A leucine on a helix of the target, a methyltransferase from Oscillospiraceae (possibly just one domain of it), sat amid other hydrophobic side chains, with a glutamate one turn along and a beta strand nearby. This was the site for a nanobody binder. All structures and outcomes here came from computer prediction, and none was measured at the bench.

The target sequence: MHEESRDKIFVELFFPAGEKIYEARLPLDLRIHEITLLLSKLMEEIVPGSYKARGPAVLCDRKSGSIFSGVKTPRELGWKNGIQLLLL

The starting nanobody: QVQLVESGGGLVQAGGSLRLSCAASGSIGSDDIMGWYRQAPGKQRELVATIYSDILFVYADSVKGRFTISRDNAKNTVYLQMNSLKPEDTAVYYCRHELSYGIGTEVYWGQGTQVTVSS

Co-folded model of the target and the binder:
């Protein structure tokens, strides 16, 4: 039985620019705008030019299409393991 | 200049485990990007796992639930724990380190370590 982290969550990350799905482990107590910036930095490594010299990336609930409030944290939003995210 | 040396590769039966290590010969900052990539013969190099500091982790869908990336800053080392190995995981695995300096970004690659998973 592995020790479960209470400060991080596993999510499915849909990344249309790279046409791939990833699993990500994200901090529960970091604000969405901070998480979005870090994710865009990591995805830029994979698909160069995807976020460089553009406006900020947008993180959405993949199922509803709703944009998450950047000032909230995953914990405040009640995210559960396996939530599906779309990074635009 | 940083040098990255991978170790821990080898021959293992399907279902087995291996732990890859990537030791750096220079300082690894806490605000940097470390990752593992792999390349099978005739294929393009692909992401396996990447970590931003100790904060955020991304894994290729093909390895989720089986591989775990971690780092030990005291030892200037990043690890890839590979469980439930499949023949499809056979590849040369490369460590990649991205360092940000005040005037730019530098990317370093290791020499690679062979992982062979037999059926």
């Amino acid at each position: 039985m592995h020790e479960e982290s209470r400060d991080k969550i596993f999510v499915e990350l849909f990344f249309p620019a790279g046409e791939k799905i990833y699993e990500a482990r994200l901090p529960l107590d970091l604000r969405i705008h901070e998480i979005t910036l870090l994710l865009s930095k990591l995805m830029e490594e994979i698909v160069p030019g995807s976020y460089k010299a553009r406006g900020p990336a947008v993180l959405c609930d993949r199922k509803s299409g709703s944009i998450f409030s950047g000032v909230k944290t995953p914990r405040e939003l009640g995210w559960k393991n396996g939530i599906q995210l779309l990074l635009l | 200049q940083v040098q990255l040396v991978e170790s821990g590769g080898g021959l293992v039966q399907a279902g087995g485990s291996l732990r890859l290590s990537c030791a750096a010969s220079g300082s690894i900052g806490s605000d940097d990007i470390m990752g593992w990539y792999r390349q099978a013969p005739g294929k393009q190099r692909e992401l396996v796992a990447t970590i931003y500091s100790d904060i955020l982790f991304v894994y290729a869908d093909s390895v989720k639930g089986r591989f775990t990336i971690s780092r030990d800053n005291a030892k200037n080392t990043v690890y890839l724990q590979m469980n439930s190995l499949k023949p499809e995981d056979t590849a040369v695995y490369y460590c990649r380190h991205e360092l940000s300096y005040g005037i730019g970004t530098e990317v370093y690659w290791g020499q690679g370590t062979q992982v062979t998973v037999s059926s």

Residues are numbered sequentially along each chain, not by an antibody scheme. The leucine was target L42 and the glutamate target E45. At the start, the binder's CDR2 supplied much of the interface: L56 lay against target L26, L38, L39 and L42, while the backbones of binder F57 and Y59 hydrogen-bonded to strand residues R25 and E23. In CDR3, binder R96 formed a salt bridge with target E45. Each design was made from the best so far, the incumbent, and compared with it.

The first design swapped Y to R at position 52 and Y to S at position 59, both in CDR2, and was predicted to be very harmful. The arginine still lay against target L38 but brought a positive charge close to target K41. The serine kept the backbone bond to target E23, while binder F57 lost touch with target K8. Charge repulsion was a plausible cause, though the swaps were not tested apart.

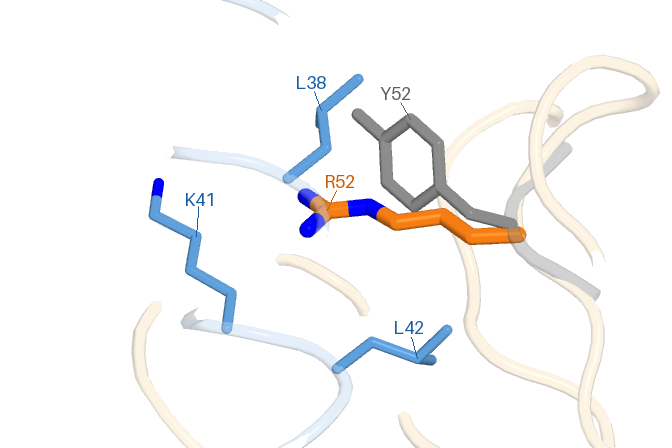
Y to R at position 52 near target L38, K41 and L42, with the old side chain gray, the new one orange and target residues blue. The close-ups each come from a single predicted structure, whose polar contacts are dashed; the text counts only contacts that most of the models share.

Swapping Y to I at position 59 alone made the modelled interface deteriorate. The backbone hydrogen bond to target E23 was present with either residue, so the contacts did not explain the loss. The tyrosine side chain may have contributed something that isoleucine could not.

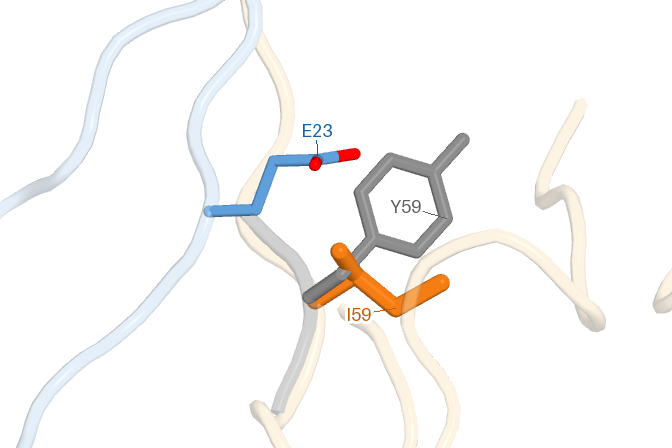
Y to I at position 59, beside target E23.

With L to A at position 56 and V to L at position 58, the modelled interface deteriorated sharply. Alanine only grazed the target where leucine had nestled among L26, L38, L39 and L42. The new leucine at 58 kept target Y22 and M43 and added A24, but binder T50 and D61 lost their contacts with target L42 and I21. An underfilled hydrophobic patch seemed a likely cause, although either swap could have contributed.

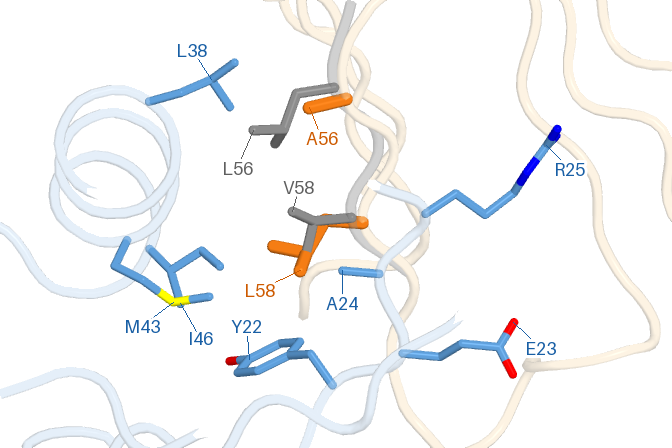
L to A at position 56 and V to L at position 58, with target Y22, A24, R25, L38 and M43.

The next design combined D to H at position 54, also in CDR2, with L to F at position 56, and was predicted to be strongly harmful. Histidine, like aspartate, hardly reached target K8. Phenylalanine picked up target I35 but gave up L42, suggesting that the ring sat differently in the patch. The cost could not be assigned to one swap.

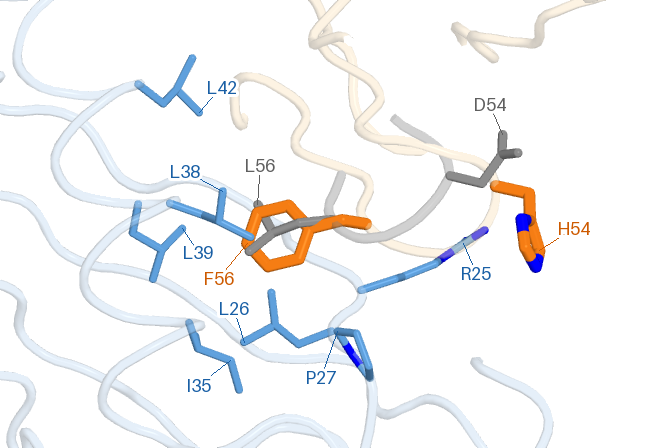
L to F at position 56 and D to H at position 54, with target L26, I35, L38, L39 and L42.

Pairing I to V at position 33, in CDR1, with D to S at position 54 also made the modelled interface deteriorate greatly. The isoleucine had rested on target L42, and the aspartate had only brushed target K8. The new complex could not be placed reliably, leaving no contacts to interpret.

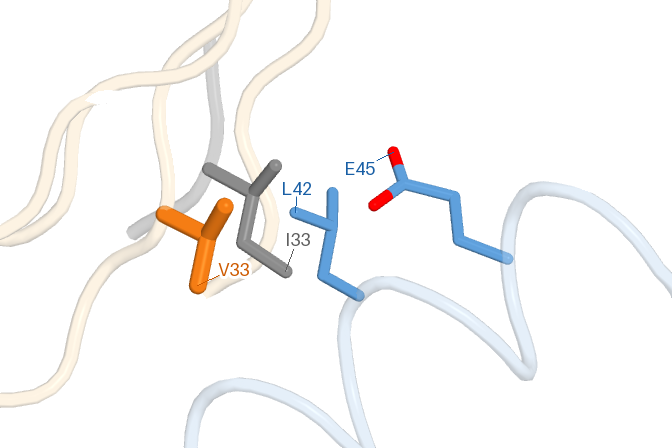
I to V at position 33, with target L42 and E45.

D to Y at position 54, together with F to Y at position 57, was predicted to be very harmful. Binder Y54 gained packing on target E4 and a backbone hydrogen bond to K8, and binder Y57 did all that phenylalanine had done against target K8 and R25. These contacts offered no explanation for the decline.

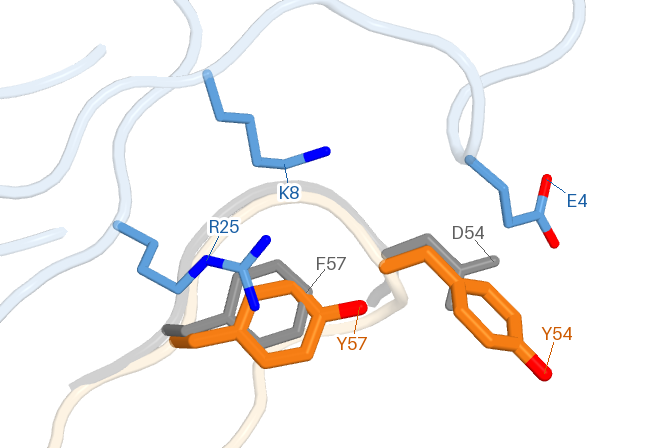
D to Y at position 54 and F to Y at position 57, with target E4, K8 and R25.

When F to M at position 57 was made alone, the modelled interface improved, and this design replaced the start as incumbent. Methionine retained the packing on target K8 and R25 and the backbone bond to R25, while binder D61 left target I21. No new contact accounted for the gain, but a flexible chain may have fitted those long basic side chains better than a rigid ring.

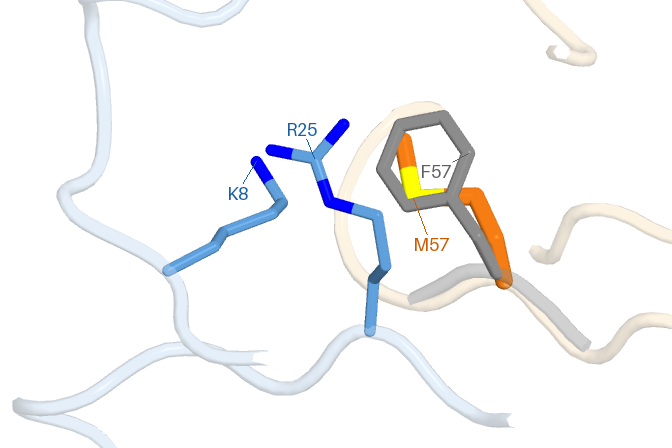
F to M at position 57, beside target K8 and R25.

Swapping Y to I at position 52 was predicted to be helpful, and it too was carried forward. Tyrosine had packed only on target L38, whereas isoleucine also met K41 and L42. A compact, uncharged side chain apparently suited this face of the helix, where even lysine offers a hydrocarbon stem. The gain came despite the loss of a backbone hydrogen bond from binder D54 to target K8.

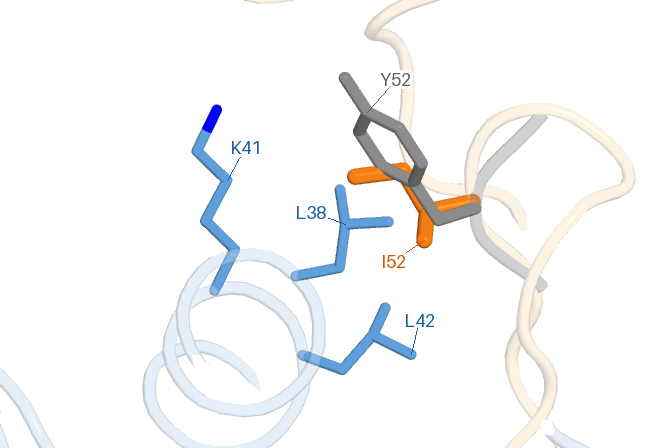
Y to I at position 52, against target L38, K41 and L42.

M to E at position 57 was predicted to be harmless, with no real gain, so the incumbent kept methionine. Glutamate preserved the packing and backbone bond at target R25 and added salt bridges to K8 and R25, while binder L56 lost target L38. Exposed salt bridges often do little more than repay the cost of shedding water, which may have been the case here.

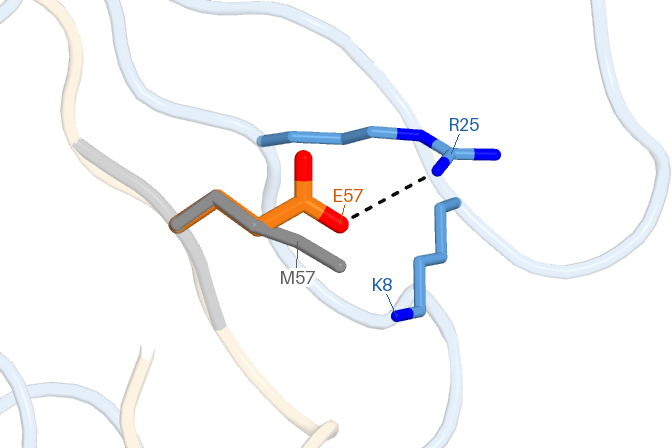
M to E at position 57, with target K8 and R25.

After I to K at position 33, the modelled interface deteriorated severely. Isoleucine had packed on target K41 and L42, but lysine found no stable partner, and the nanobody bound in a different pose in the model. Putting a positive charge beside a lysine and a leucine probably made the original arrangement unfavorable.

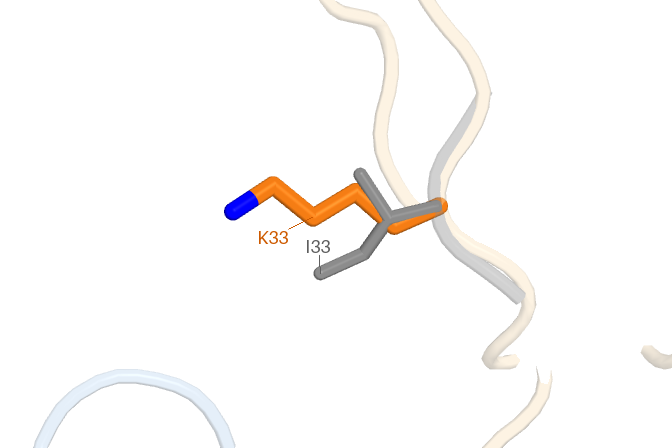
I to K at position 33, with the old binder laid onto the new pose and no target residue close enough to draw.

D to W at position 54 was predicted to be highly harmful. Neither side chain did more than graze target K8, and binder I55 actually gained a contact with target R6, so the contacts left the result unexplained. The aspartate may have supported the shape of the CDR2 loop, or complemented the nearby positive charge. Every design that replaced it had fared badly, though only this one isolated the position.

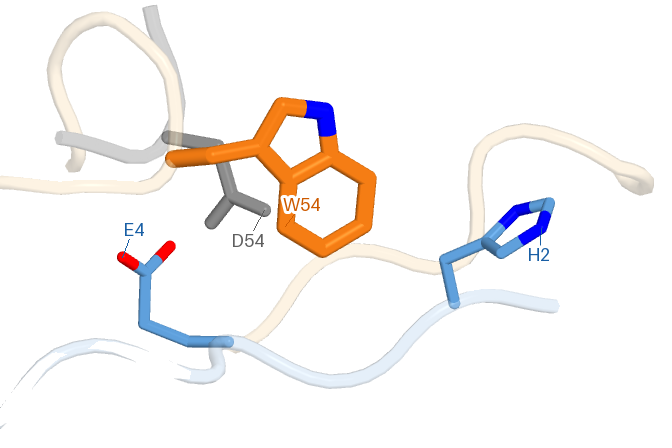
D to W at position 54, near target H2 and E4.

Reversing an earlier swap, M to F at position 57 made the modelled interface deteriorate. The backbone bond to target R25 survived, but the packing on it did not. Elsewhere, binder D61 and L56 gained contacts with target I21 and P27, while binder I33 lost target L42 and binder T50 lost a hydrogen bond to target E45. Methionine was thus preferred with either tyrosine or isoleucine at position 52.

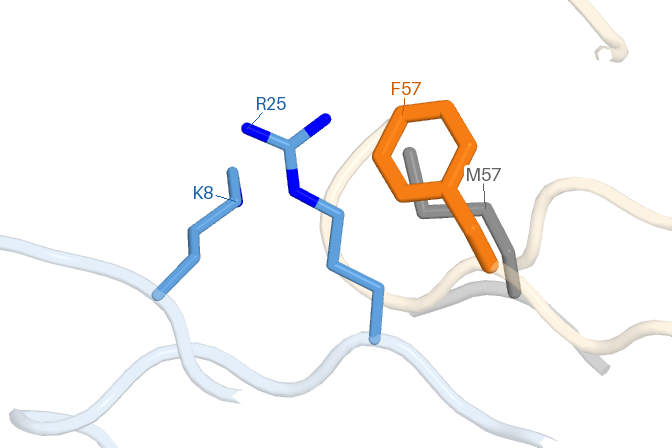
M to F at position 57, beside target K8 and R25.

A design with V to L at position 58 and Y to L at position 59 was predicted to be harmful. Binder L58 kept target L42 and traded Y22 for A24 and M43, while binder L59 kept the backbone bond to target E23. Replacing that tyrosine had been costly on its own before, so the leucine at 58 was not necessarily responsible.

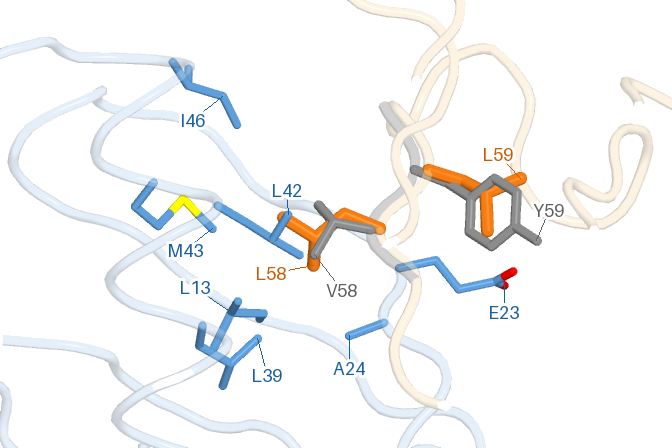
V to L at position 58 and Y to L at position 59, with target E23, A24, L42 and M43.

With L to V at position 56 and E to R at position 98, in CDR3, the modelled interface improved, giving a new incumbent. Valine let go of target I35 but still reached L26, L38, L39 and L42. Arginine packed on target E45 and formed a salt bridge with it, where glutamate had offered a like charge and scarcely any contact. Binder Y37 and T50 lost their hydrogen bonds to E45, while T50 and V58 gained target I46. The charge reversal made chemical sense, but neither swap could be credited alone.

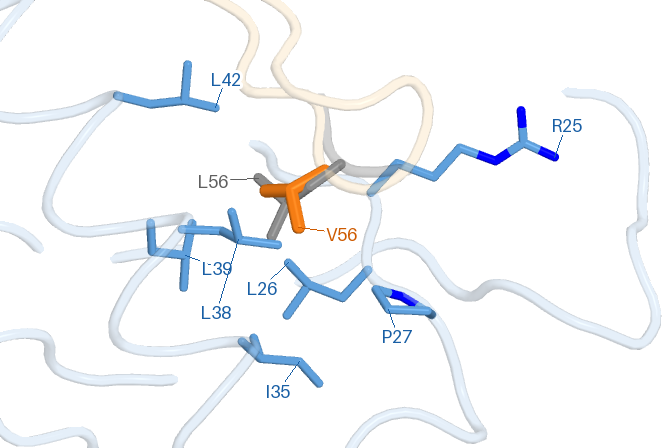
L to V at position 56, among target L26, I35, L38, L39 and L42.

V to W at position 58 was predicted to be very harmful. Tryptophan kept target Y22, L42 and I46 but lost M43. Binder I33 and T50 also came away from target L42, and binder L47 from target Y22. The large ring probably disturbed the surrounding hydrophobic packing, and new polar contacts with target E45 and E23 did not compensate.

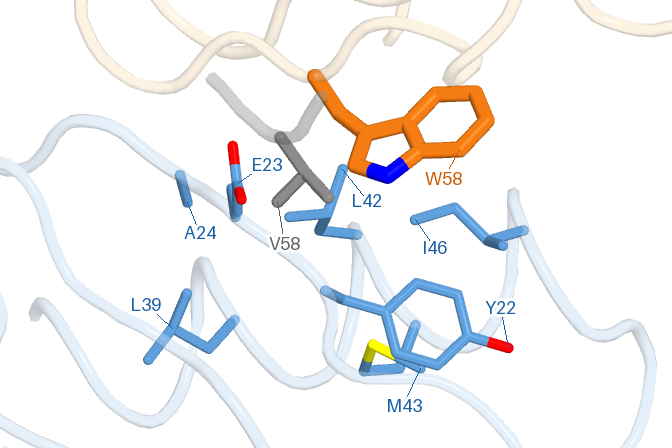
V to W at position 58, among target Y22, L42, M43 and I46.

I to Q at position 55, in CDR2, left the modelled interface essentially unchanged and was not kept. Glutamine still packed on target P27 but lacked isoleucine's contact with L38 and its backbone bond to K8, while binder M57 regained target K8. This position seemed able to accommodate a polar side chain.

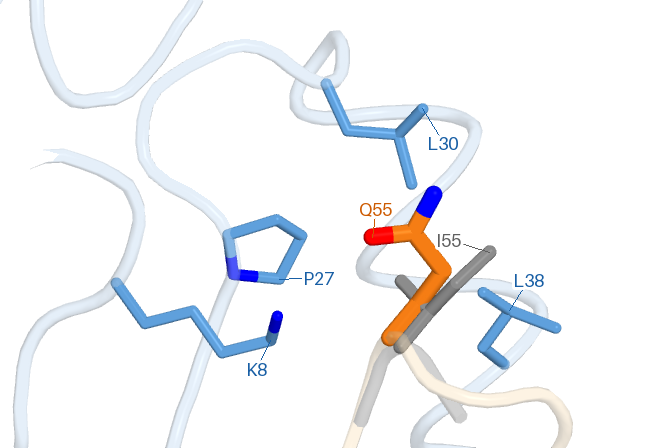
I to Q at position 55, with target K8, P27 and L38.

T to V at position 50, at the start of CDR2, was predicted to be harmless, and the incumbent stood. Both side chains packed on target L42 and I46. They have nearly the same shape, so the threonine hydroxyl appeared dispensable in this setting.

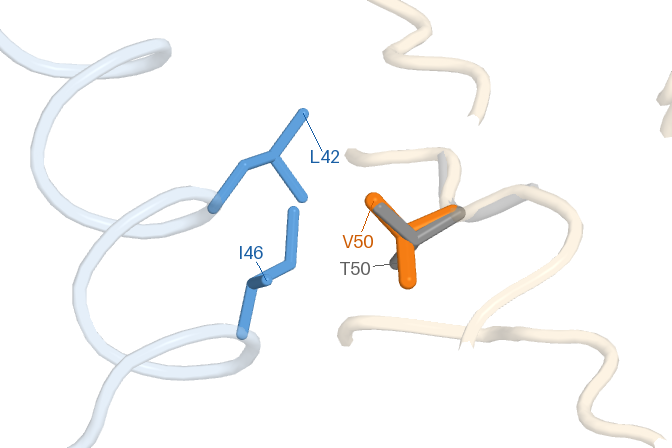
T to V at position 50, against target L42 and I46.

The best design overall carried Y to I at position 52, L to V at position 56, F to M at position 57 and E to R at position 98. Its modelled interface was confidently predicted and greatly improved over the start.

Its sequence: QVQLVESGGGLVQAGGSLRLSCAASGSIGSDDIMGWYRQAPGKQRELVATIISDIVMVYADSVKGRFTISRDNAKNTVYLQMNSLKPEDTAVYYCRHRLSYGIGTEVYWGQGTQVTVSS

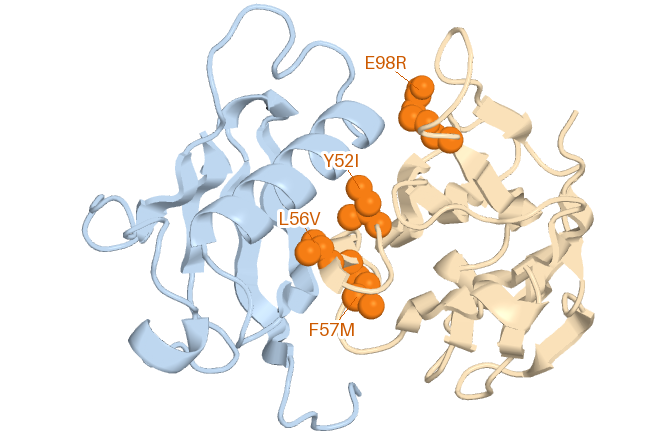
The whole final complex, with the target pale blue, the binder pale orange and side chains that differ from the start as orange spheres.

The predictions favored covering target L42 and its hydrophobic neighbors with modestly sized side chains: binder I33, I52, V56 and V58, with threonine or valine at 50. Along the target strand, they favored backbone bonds to R25 and E23, with flexible methionine or glutamate at binder position 57 and tyrosine retained at 59. The best design met target E45 with binder R96 and R98, though the latter was tested only alongside V56. Position 55 tolerated glutamine, whereas D54 was best left alone despite its scant contact. The predictions argued against lysine at 33, phenylalanine at 57 and tryptophan at 54 or 58. On the weaker evidence of paired swaps, they also argued against arginine at 52, near target K41, and against alanine or phenylalanine at 56.